A minibinder against a ParB/Srx family domain

The target was a ParB/Srx family N-terminal domain-containing protein from Bacillaceae.

Target sequence: MKIEIDYSGWKFYDDIVREYGDYYYYDYGVNTVYVDDIIGLSYEGVLSQEKLDRLSKSIKENGYYFKRYQDLHLVLMPNGFYSVCSGGNHRPYLAKKLGIKKIKCAMEILIPKNILTEEQIKKCEDIDPVNTDHPYFRQLCEEYNLLPKQMRVNLNYTL

Starting binder sequence: QLLYKEPIIINYRGYILYVYVYGLNRYGEHRVKIVYIDKKGRERTRQFYLPEAELDNLEEQVKAFAKKIGLN

The two are predicted to dock like this:
Amino acid sequence: MKIEIDYSGWKFYDDIVREYGDYYYYDYGVNTVYVDDIIGLSYEGVLSQEKLDRLSKSIKENGYYFKRYQDLHLVLMPNGFYSVCSGGNHRPYLAKKLGIKKIKCAMEILIPKNILTEEQIKKCEDIDPVNTDHPYFRQLCEEYNLLPKQMRVNLNYTL
Amino acid sequence: QLLYKEPIIINYRGYILYVYVYGLNRYGEHRVKIVYIDKKGRERTRQFYLPEAELDNLEEQVKAFAKKIGLN
């Protein structure tokens, strides 16, 4: 069966994140995520039939394996769901269609500025910009319960 | 986390691209965020990741990305 491009049921990154206002990112690293928790692609029109066909064939012949899992960039949002923010869109798209339950990616965590105190914002602004994985961002994720939790239930979530 | 205080402004095929460059991640890449107004008048944000070695070619890389995402 040929896998066709169909954006119904997907959300798109800039539409999703607009609700959070200004934010910081914490560079979490490579992680494994449930495909069912990935609700967004980077933008409508991002998928290529040629790439879907090539990747589908590669998965059928070689299994679900990628040399660089970090070429897929997912952002974890405060509601516990993920969106693709840049490249790698064909991976989660095909994973859903093929019934693959978990995939690896480069993961970043969105930290909305509006949940932070003025003191916390000042500390973030004082961090050297080349330190996107600085421990303070991890500390904020822990404080505000933003880290990935496989068993966490997102009450009141609406797709 | 921005490397530059002000966005870099790049004109591409009638679009004005406001370009924000972030610090390096653990993979040696800068997140590059592009903000522009689309043909329907909506503000759009798109992102790509730029290897550290390509920072000297930022404008070329931004224009290549703009072409890839369909800004014509």
């Amino acid at each position: 069966m040929k896998i066709e491009i169909d954006y119904s049921g997907w959300k798109f990154y800039d539409d999703i994140v607009r609700e959070y206002g200004d934010y910081y990112y914490y560079d979490y690293g490579v992680n494994t995520v449930y495909v069912d928790d990935i609700i967004g692609l980077s933008y409508e029109g991002v998928l290529s039939q040629e790439k879907l066909d090539r990747l589908s064939k590669s998965i059928k012949e070689n299994g679900y394996y990628f040399k660089r899992y970090q070429d897929l960039h997912l952002v974890l949002m405060p509601n516990g769901f993920y969106s693709v923010c840049s490249g790698g869109n064909h991976r989660p798209y095909l994973a859903k269609k093929l019934g693959i339950k978990k995939i690896k990616c480069a993961m970043e965590i969105l930290i909305p500025k509006n949940i932070l105190t003025e003191e916390q914002i000042k500390k973030c602004e004082d961090i050297d910009p080349v330190n996107t994985d600085h421990p303070y961002f991890r500390q904020l994720c822990e404080e505000y319960n933003l880290l990935p939790k496989q068993m966490r239930v997102n009450l009141n979530y609406t797709l | 986390q921005l490397l530059y205080k002000e966005p870099i402004i790049i004109n591409y095929r009638g679009y004005i691209l406001y370009v924000y460059v972030y610090g390096l991640n653990r993979y040696g890449e800068h997140r590059v965020k592009i903000v522009y107004i689309d043909k329907k008048g909506r503000e759009r944000t798109r992102q790509f990741y730029l290897p550290e070695a390509e920072l000297d070619n930022l404008e070329e890389q931004v224009k290549a990305f703009a072409k890839k995402i369909g800004l014509n």

All structures and effects on binding described here were computed, and none was tested by experiment.

The Tyr27Asn variant was predicted to bind far worse than the starting design, which served as the first baseline. Tyr27, in a binder loop, had hydrogen-bonded to the backbone of target Val30 and lain against Val30, Gln70 and Ala106. With asparagine, the binder could not be placed reliably on the target. The short amide probably lacked the reach and surface to replace the ring.

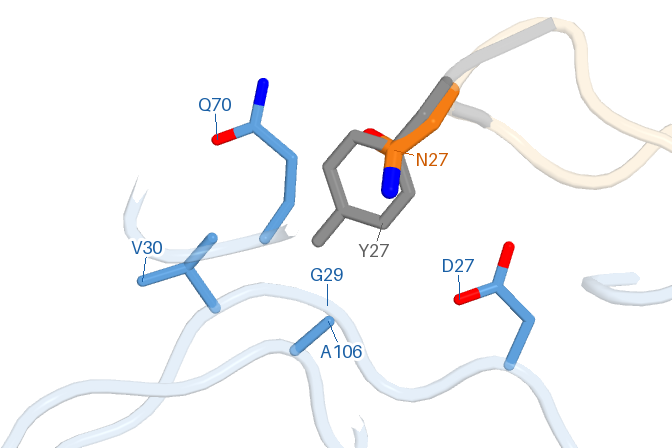
Tyr27Asn near target Val30, Gln70 and Ala106, with the old side chain in gray, the new one in orange and target residues in blue. Throughout, dashed lines are the polar contacts of just the one model drawn; the discussion ignores those that don't recur across predictions.

Relative to the baseline, Arg44Tyr made a much poorer predicted binder. Arg44, on the binder's fourth strand, had formed a salt bridge with target Asp14, although it also sat near the like charge of target Arg18. The tyrosine variant had no well-defined binding mode, suggesting that the attraction to Asp14 mattered more than any repulsion from Arg18.

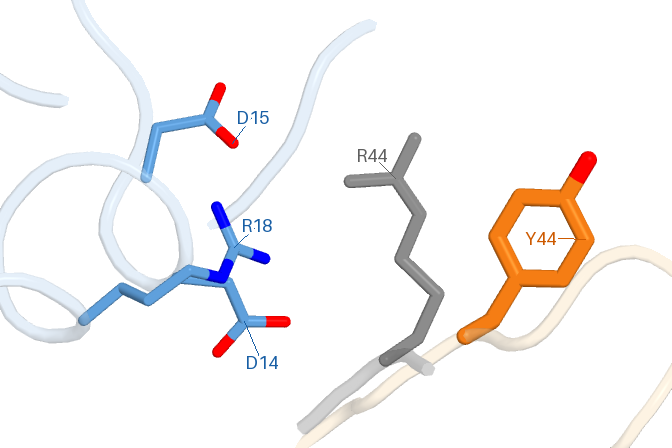
Arg44Tyr beside target Asp14, Asp15 and Arg18.

Introducing Tyr27Leu sharply lowered predicted binding and left the arrangement of the complex uncertain. Leucine offered a nonpolar surface for target Val30 and Ala106, but had neither a flat ring nor a hydroxyl for the Val30 backbone. Hydrophobicity alone appeared insufficient here.

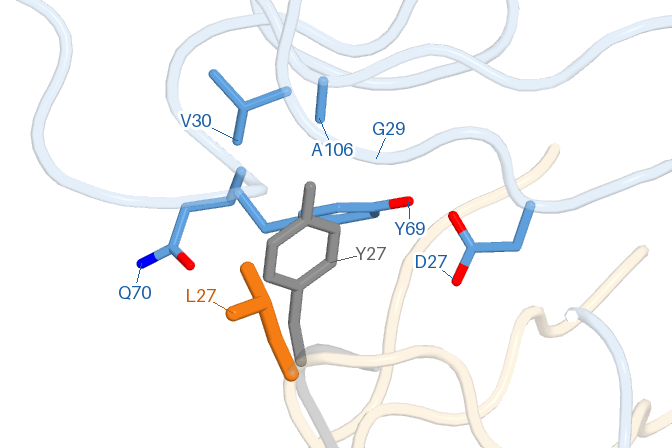
Tyr27Leu among target Val30, Gln70 and Ala106.

For Ile69Tyr, the predicted result was much weaker binding. Ile69, on the binder's helix, had rested against target Tyr43. Two aromatic rings can associate favorably, yet this variant gave no dependable model of the complex. The longer, more rigid side chain may not have fitted the available space.

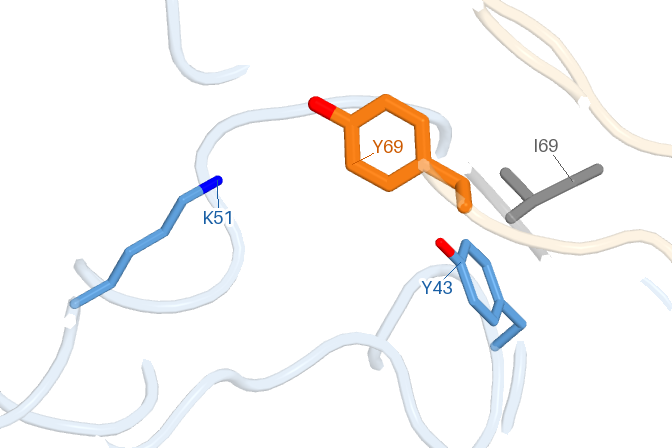
Ile69Tyr near target Tyr43 and Lys51.

The predicted affinity conferred by Ile69Leu roughly equaled that of the baseline. Leucine met target Tyr43 as isoleucine had, so the site seemed to accept an aliphatic side chain of this size with either branching pattern. With nothing gained, Ile69 was retained.

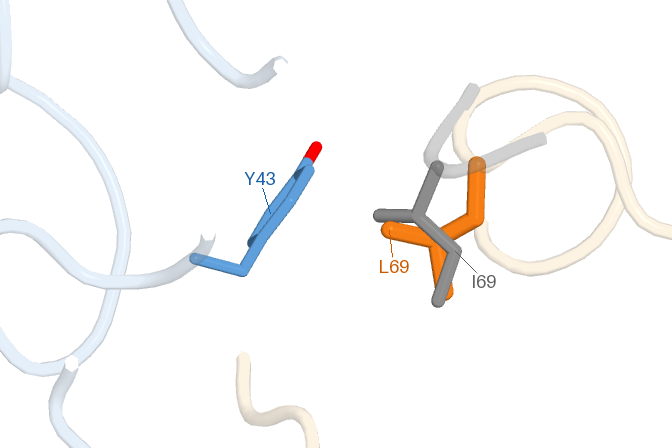
Ile69Leu next to target Tyr43.

With Tyr27Ser, computed binding deteriorated severely, and no convincing complex emerged. Serine kept a hydroxyl but held it close to the binder's main chain, presumably too far from the backbone of target Val30. It also offered little to cover Gln70 and Ala106.

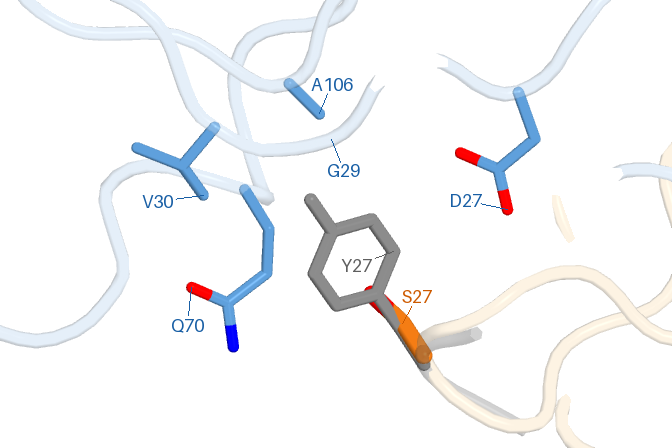
Tyr27Ser with target Val30, Gln70 and Ala106.

The Arg26Pro variant was dropped, as it was expected to bind far worse. In the binder loop, Arg26 had formed a salt bridge with target Asp27, hydrogen-bonded to the backbones of Asp27 and Tyr28, and lain along Asp27 and Gly29. Its own backbone had also bonded to Asp27. Proline removes both the charge and the backbone NH while restricting the loop's shape, and any of these changes could explain why the binder found no settled position.

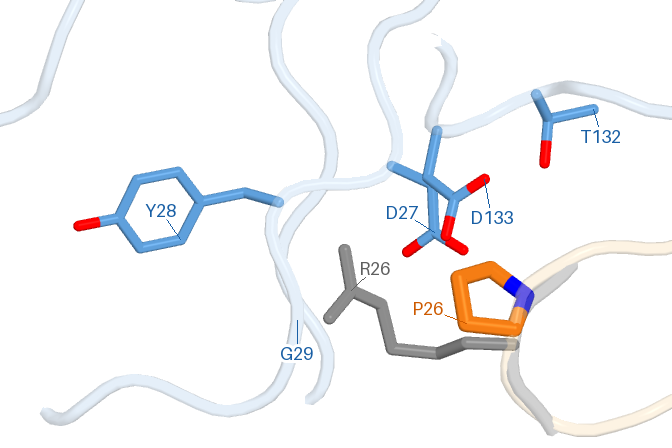
Arg26Pro near target Asp27, Tyr28 and Gly29.

Compared with the baseline, Thr45Ile made a better predicted binder. Thr45, on the fourth strand, had contributed a backbone hydrogen bond to target Asp14. Isoleucine preserved that bond and added side-chain packing against Asp14, while binder Glu29 gained a hydrogen bond to target Tyr69. Both threonine and isoleucine are beta-branched and suit a strand, so the larger nonpolar group probably added contact without disturbing the backbone. This variant became the baseline.

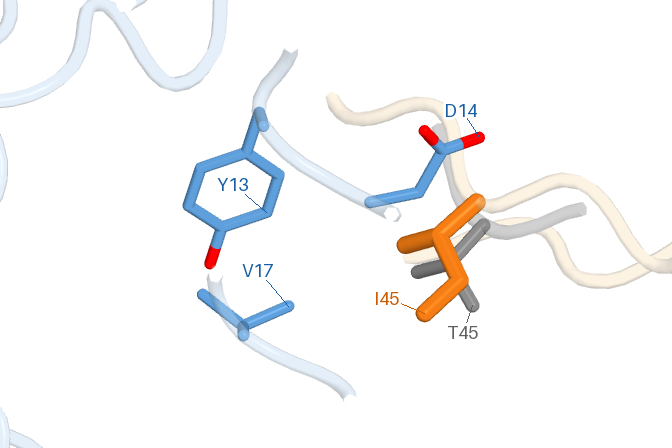
Thr45Ile beside target Tyr13, Asp14 and Val17.

Introducing Glu43Thr greatly reduced predicted binding and left the binder's placement unresolved. Glu43, on the same strand, had hydrogen-bonded to target Arg18 through its backbone, which threonine could in principle also do. The contacts therefore did not explain the loss.

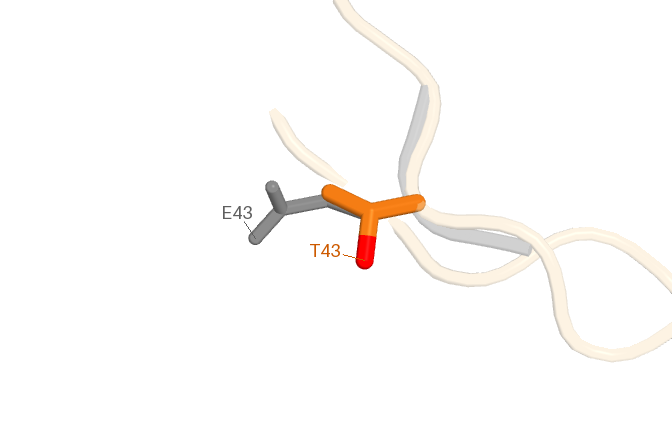
Glu43Thr in the binder, with no target residue close enough to be drawn.

For Tyr49Phe, the prediction was better binding. Tyr49, on the fourth strand, had touched target His73, Cys85, Ser86 and Glu108 and hydrogen-bonded to Glu108. Phenylalanine lost its contact with Glu108 but kept the rest. Elsewhere, binder Arg26 gained a salt bridge with target Asp133, and binder Ile45 reached target Tyr13. The ring seemed to be the useful part, and the hydroxyl's bond may not have repaid the cost of shedding water. Phe49 joined Ile45 in the baseline.

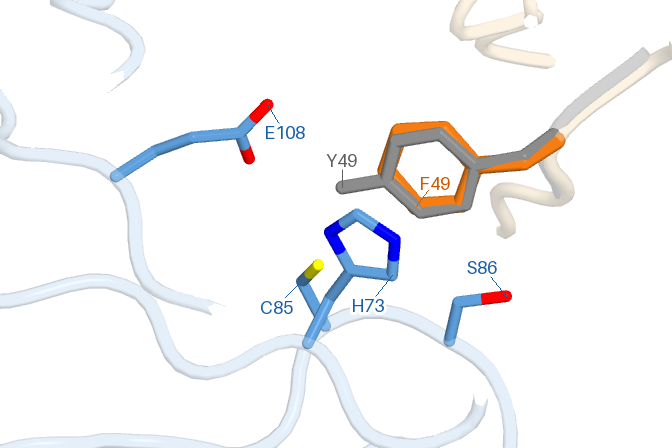
Tyr49Phe among target His73, Cys85, Ser86 and Glu108.

The modeled affinity conferred by Ile10Leu trailed that of the baseline by a wide margin. Neither residue, on the binder's first strand, made persistent contact with the target, so the interface offered no explanation. An effect on the binder's own fold was possible, since leucine favors strands less than isoleucine does.

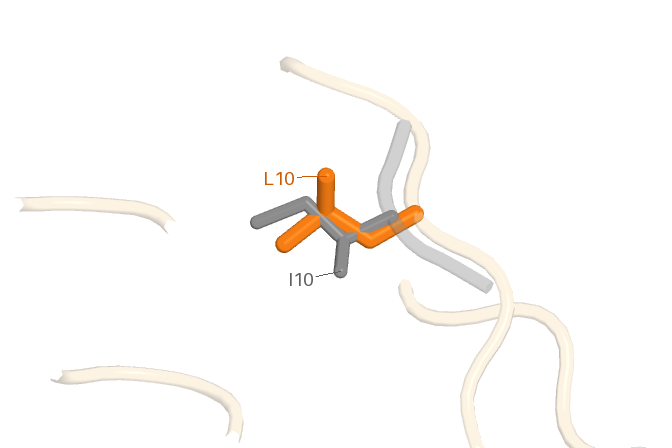
Ile10Leu in the binder, with no target residue near enough to be shown.

With Tyr27Arg, predicted binding fell steeply, and the complex could not be modeled with confidence. In this baseline, Tyr27 touched target His73 as well as Val30, Gln70 and Ala106, and still bonded to the Val30 backbone. Arginine had length and hydrogen-bond donors, but was flexible and charged. Together with asparagine, leucine and serine, it suggested that the site favored a rigid ring with a polar tip.

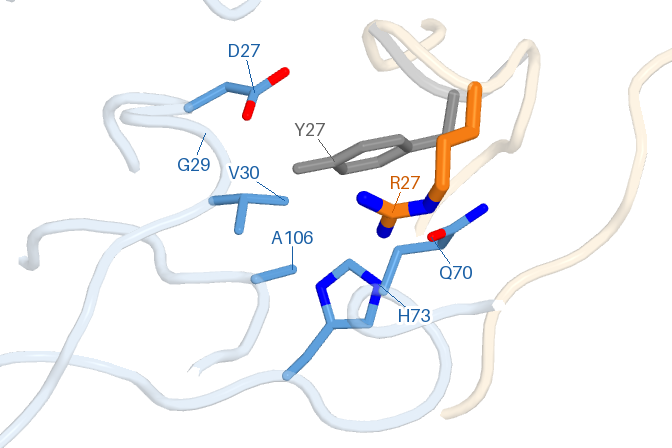
Tyr27Arg near target Val30, Gln70, His73 and Ala106.

The Arg46Gln variant was predicted to bind worse and was set aside. Arg46, on the fourth strand, had formed a salt bridge with target Asp14 and leaned on target Tyr43. Glutamine kept only the Tyr43 contact. Nearby, binder Gln47 gained packing against target Cys85, while binder Ile45 lost it against target Tyr13. The missing charge was the likeliest cause of the decline.

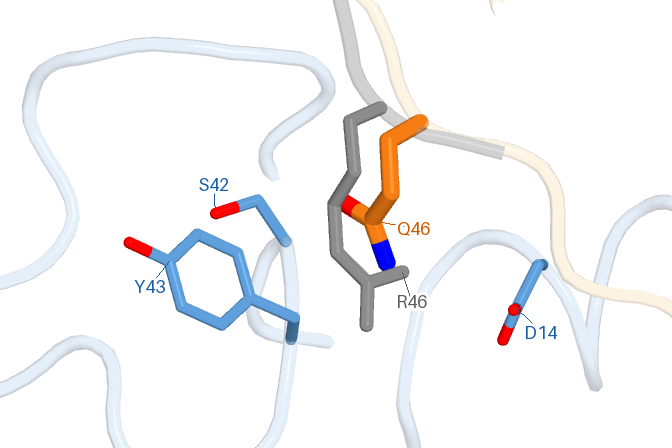
Arg46Gln with target Asp14, Ser42 and Tyr43.

Relative to the baseline, Gln47Glu made a stronger binder in the models. Gln47, on the fourth strand, had packed against and hydrogen-bonded to target Tyr13, bonded to the backbone of Cys85, and used its own backbone to bond to Ser86. Glutamate gave up the Cys85 bond, kept the others and added one to target Tyr25, although binder Ile45 lost contact with Tyr13. A carboxylate is a strong acceptor for tyrosine hydroxyls, which plausibly outweighed those losses. Glu47 was carried forward with Ile45 and Phe49.

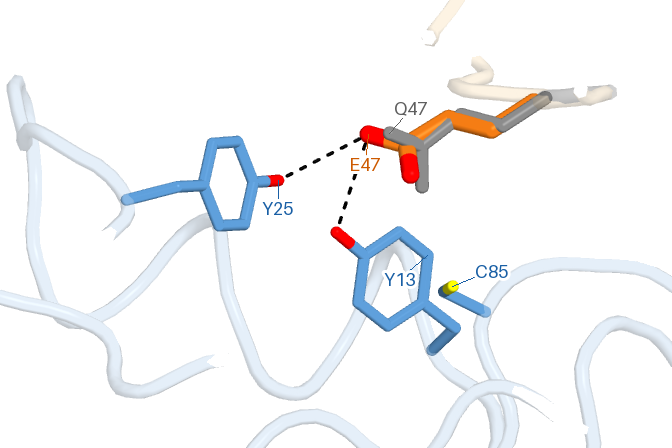
Gln47Glu beside target Tyr13, Tyr25 and Cys85.

Introducing Arg44Glu lowered expected binding drastically. The salt bridge to target Asp14 gave way to two negative charges close together. Binder Ile45 also lost its backbone bond to Asp14, and binder Arg26 its salt bridge to target Asp133. New contacts from binder Leu3 to target Val130, and from the backbone of binder Leu24 to those of target Val130 and Thr132, did not compensate. As with tyrosine, the result pointed to a need for positive charge at position 44.

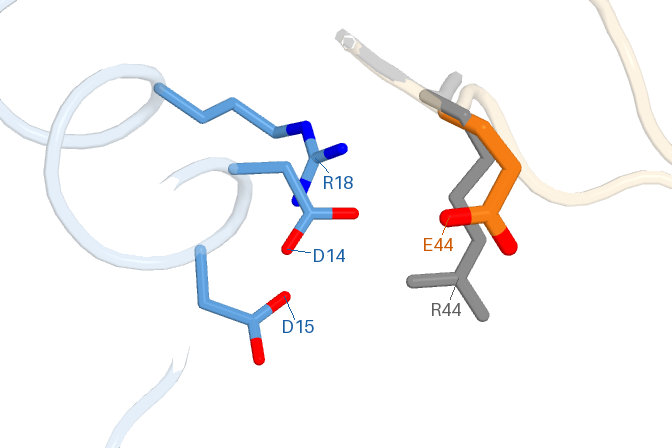
Arg44Glu near target Asp14, Asp15 and Arg18.

For Glu47Met, the predicted result was weaker binding. Methionine packed against target Tyr13 and Cys85 and kept the backbone bond to Ser86, but the hydrogen bonds to Tyr13 and Tyr25 disappeared. Binder Tyr27 also lost its hold on target Val30 and Gln70, and it and binder Glu29 came to rest against target Tyr69. Nonpolar contact seemed a poor exchange for an acceptor between the two tyrosines, though the changes in the loop may have contributed.

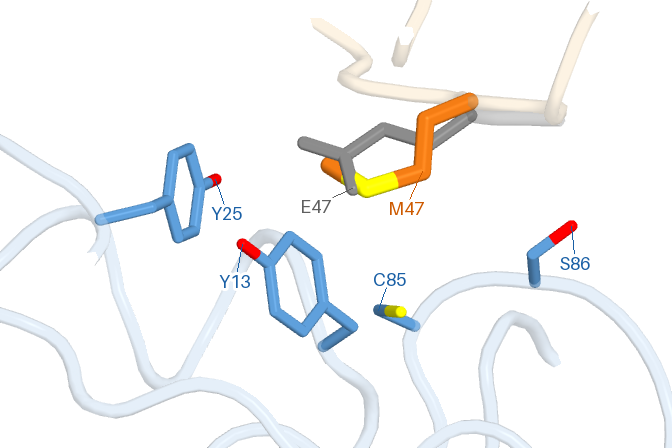
Glu47Met among target Tyr13, Tyr25, Cys85 and Ser86.

With the reversion Ile45Thr, computed binding deteriorated greatly. Threonine kept the backbone bond to target Asp14 but packed against Val17 instead of Asp14. Binder Arg26 lost its salt bridge to target Asp133 and binder Ile69 parted from target Tyr43, while binder Leu3 gained contact with target Pro129. These distant changes suggested that isoleucine helped to seat the whole binder.

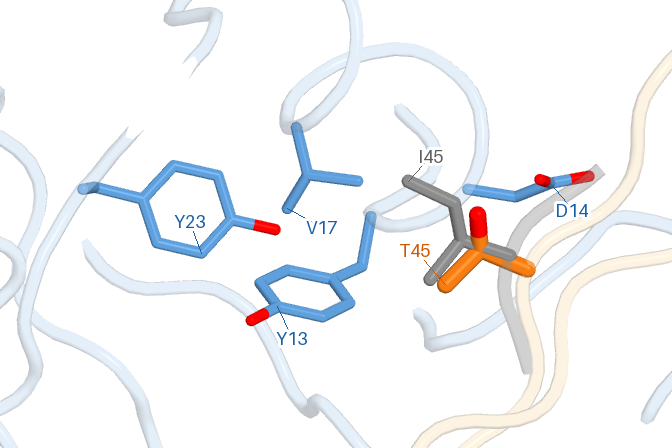
Ile45Thr with target Tyr13, Asp14, Val17 and Tyr23.

The best design overall combined Thr45Ile, Gln47Glu and Tyr49Phe. It was predicted to bind far better than the starting design, with a confidently modeled interface.

Final binder sequence: QLLYKEPIIINYRGYILYVYVYGLNRYGEHRVKIVYIDKKGRERIREFFLPEAELDNLEEQVKAFAKKIGLN

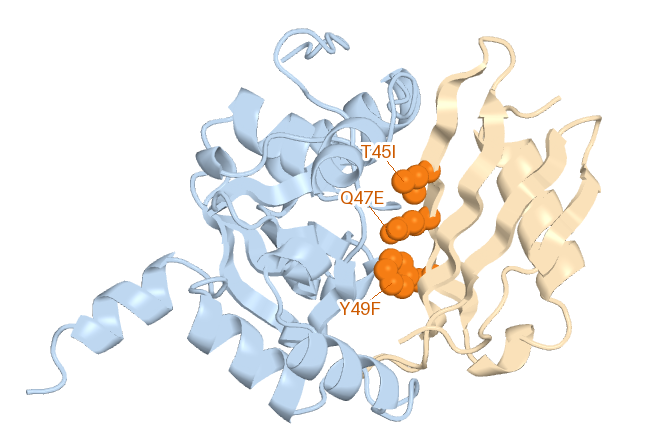
The final complex, with the target in pale blue, the binder in pale orange and the side chains that differ from the start as orange spheres.

The predictions favored a binder that engaged this target mainly through its fourth strand and the loop holding positions 26 and 27. Along the strand, they favored arginines at 44 and 46 for target Asp14, isoleucine between them, glutamate at 47 for target Tyr13 and Tyr25, and phenylalanine at 49 against target His73, Cys85 and Ser86. In the loop, they favored Arg26 for target Asp27 and Asp133, and Tyr27 for the site around target Val30. On the helix, either isoleucine or leucine at 69 suited target Tyr43.

The models disfavored removing or reversing the positive charges facing target Asp14, every tested replacement of binder Tyr27, proline at 26, threonine at 45, methionine at 47 and tyrosine at 69. They also favored leaving binder Ile10 and Glu43 alone, even though neither side chain had an evident role at the interface.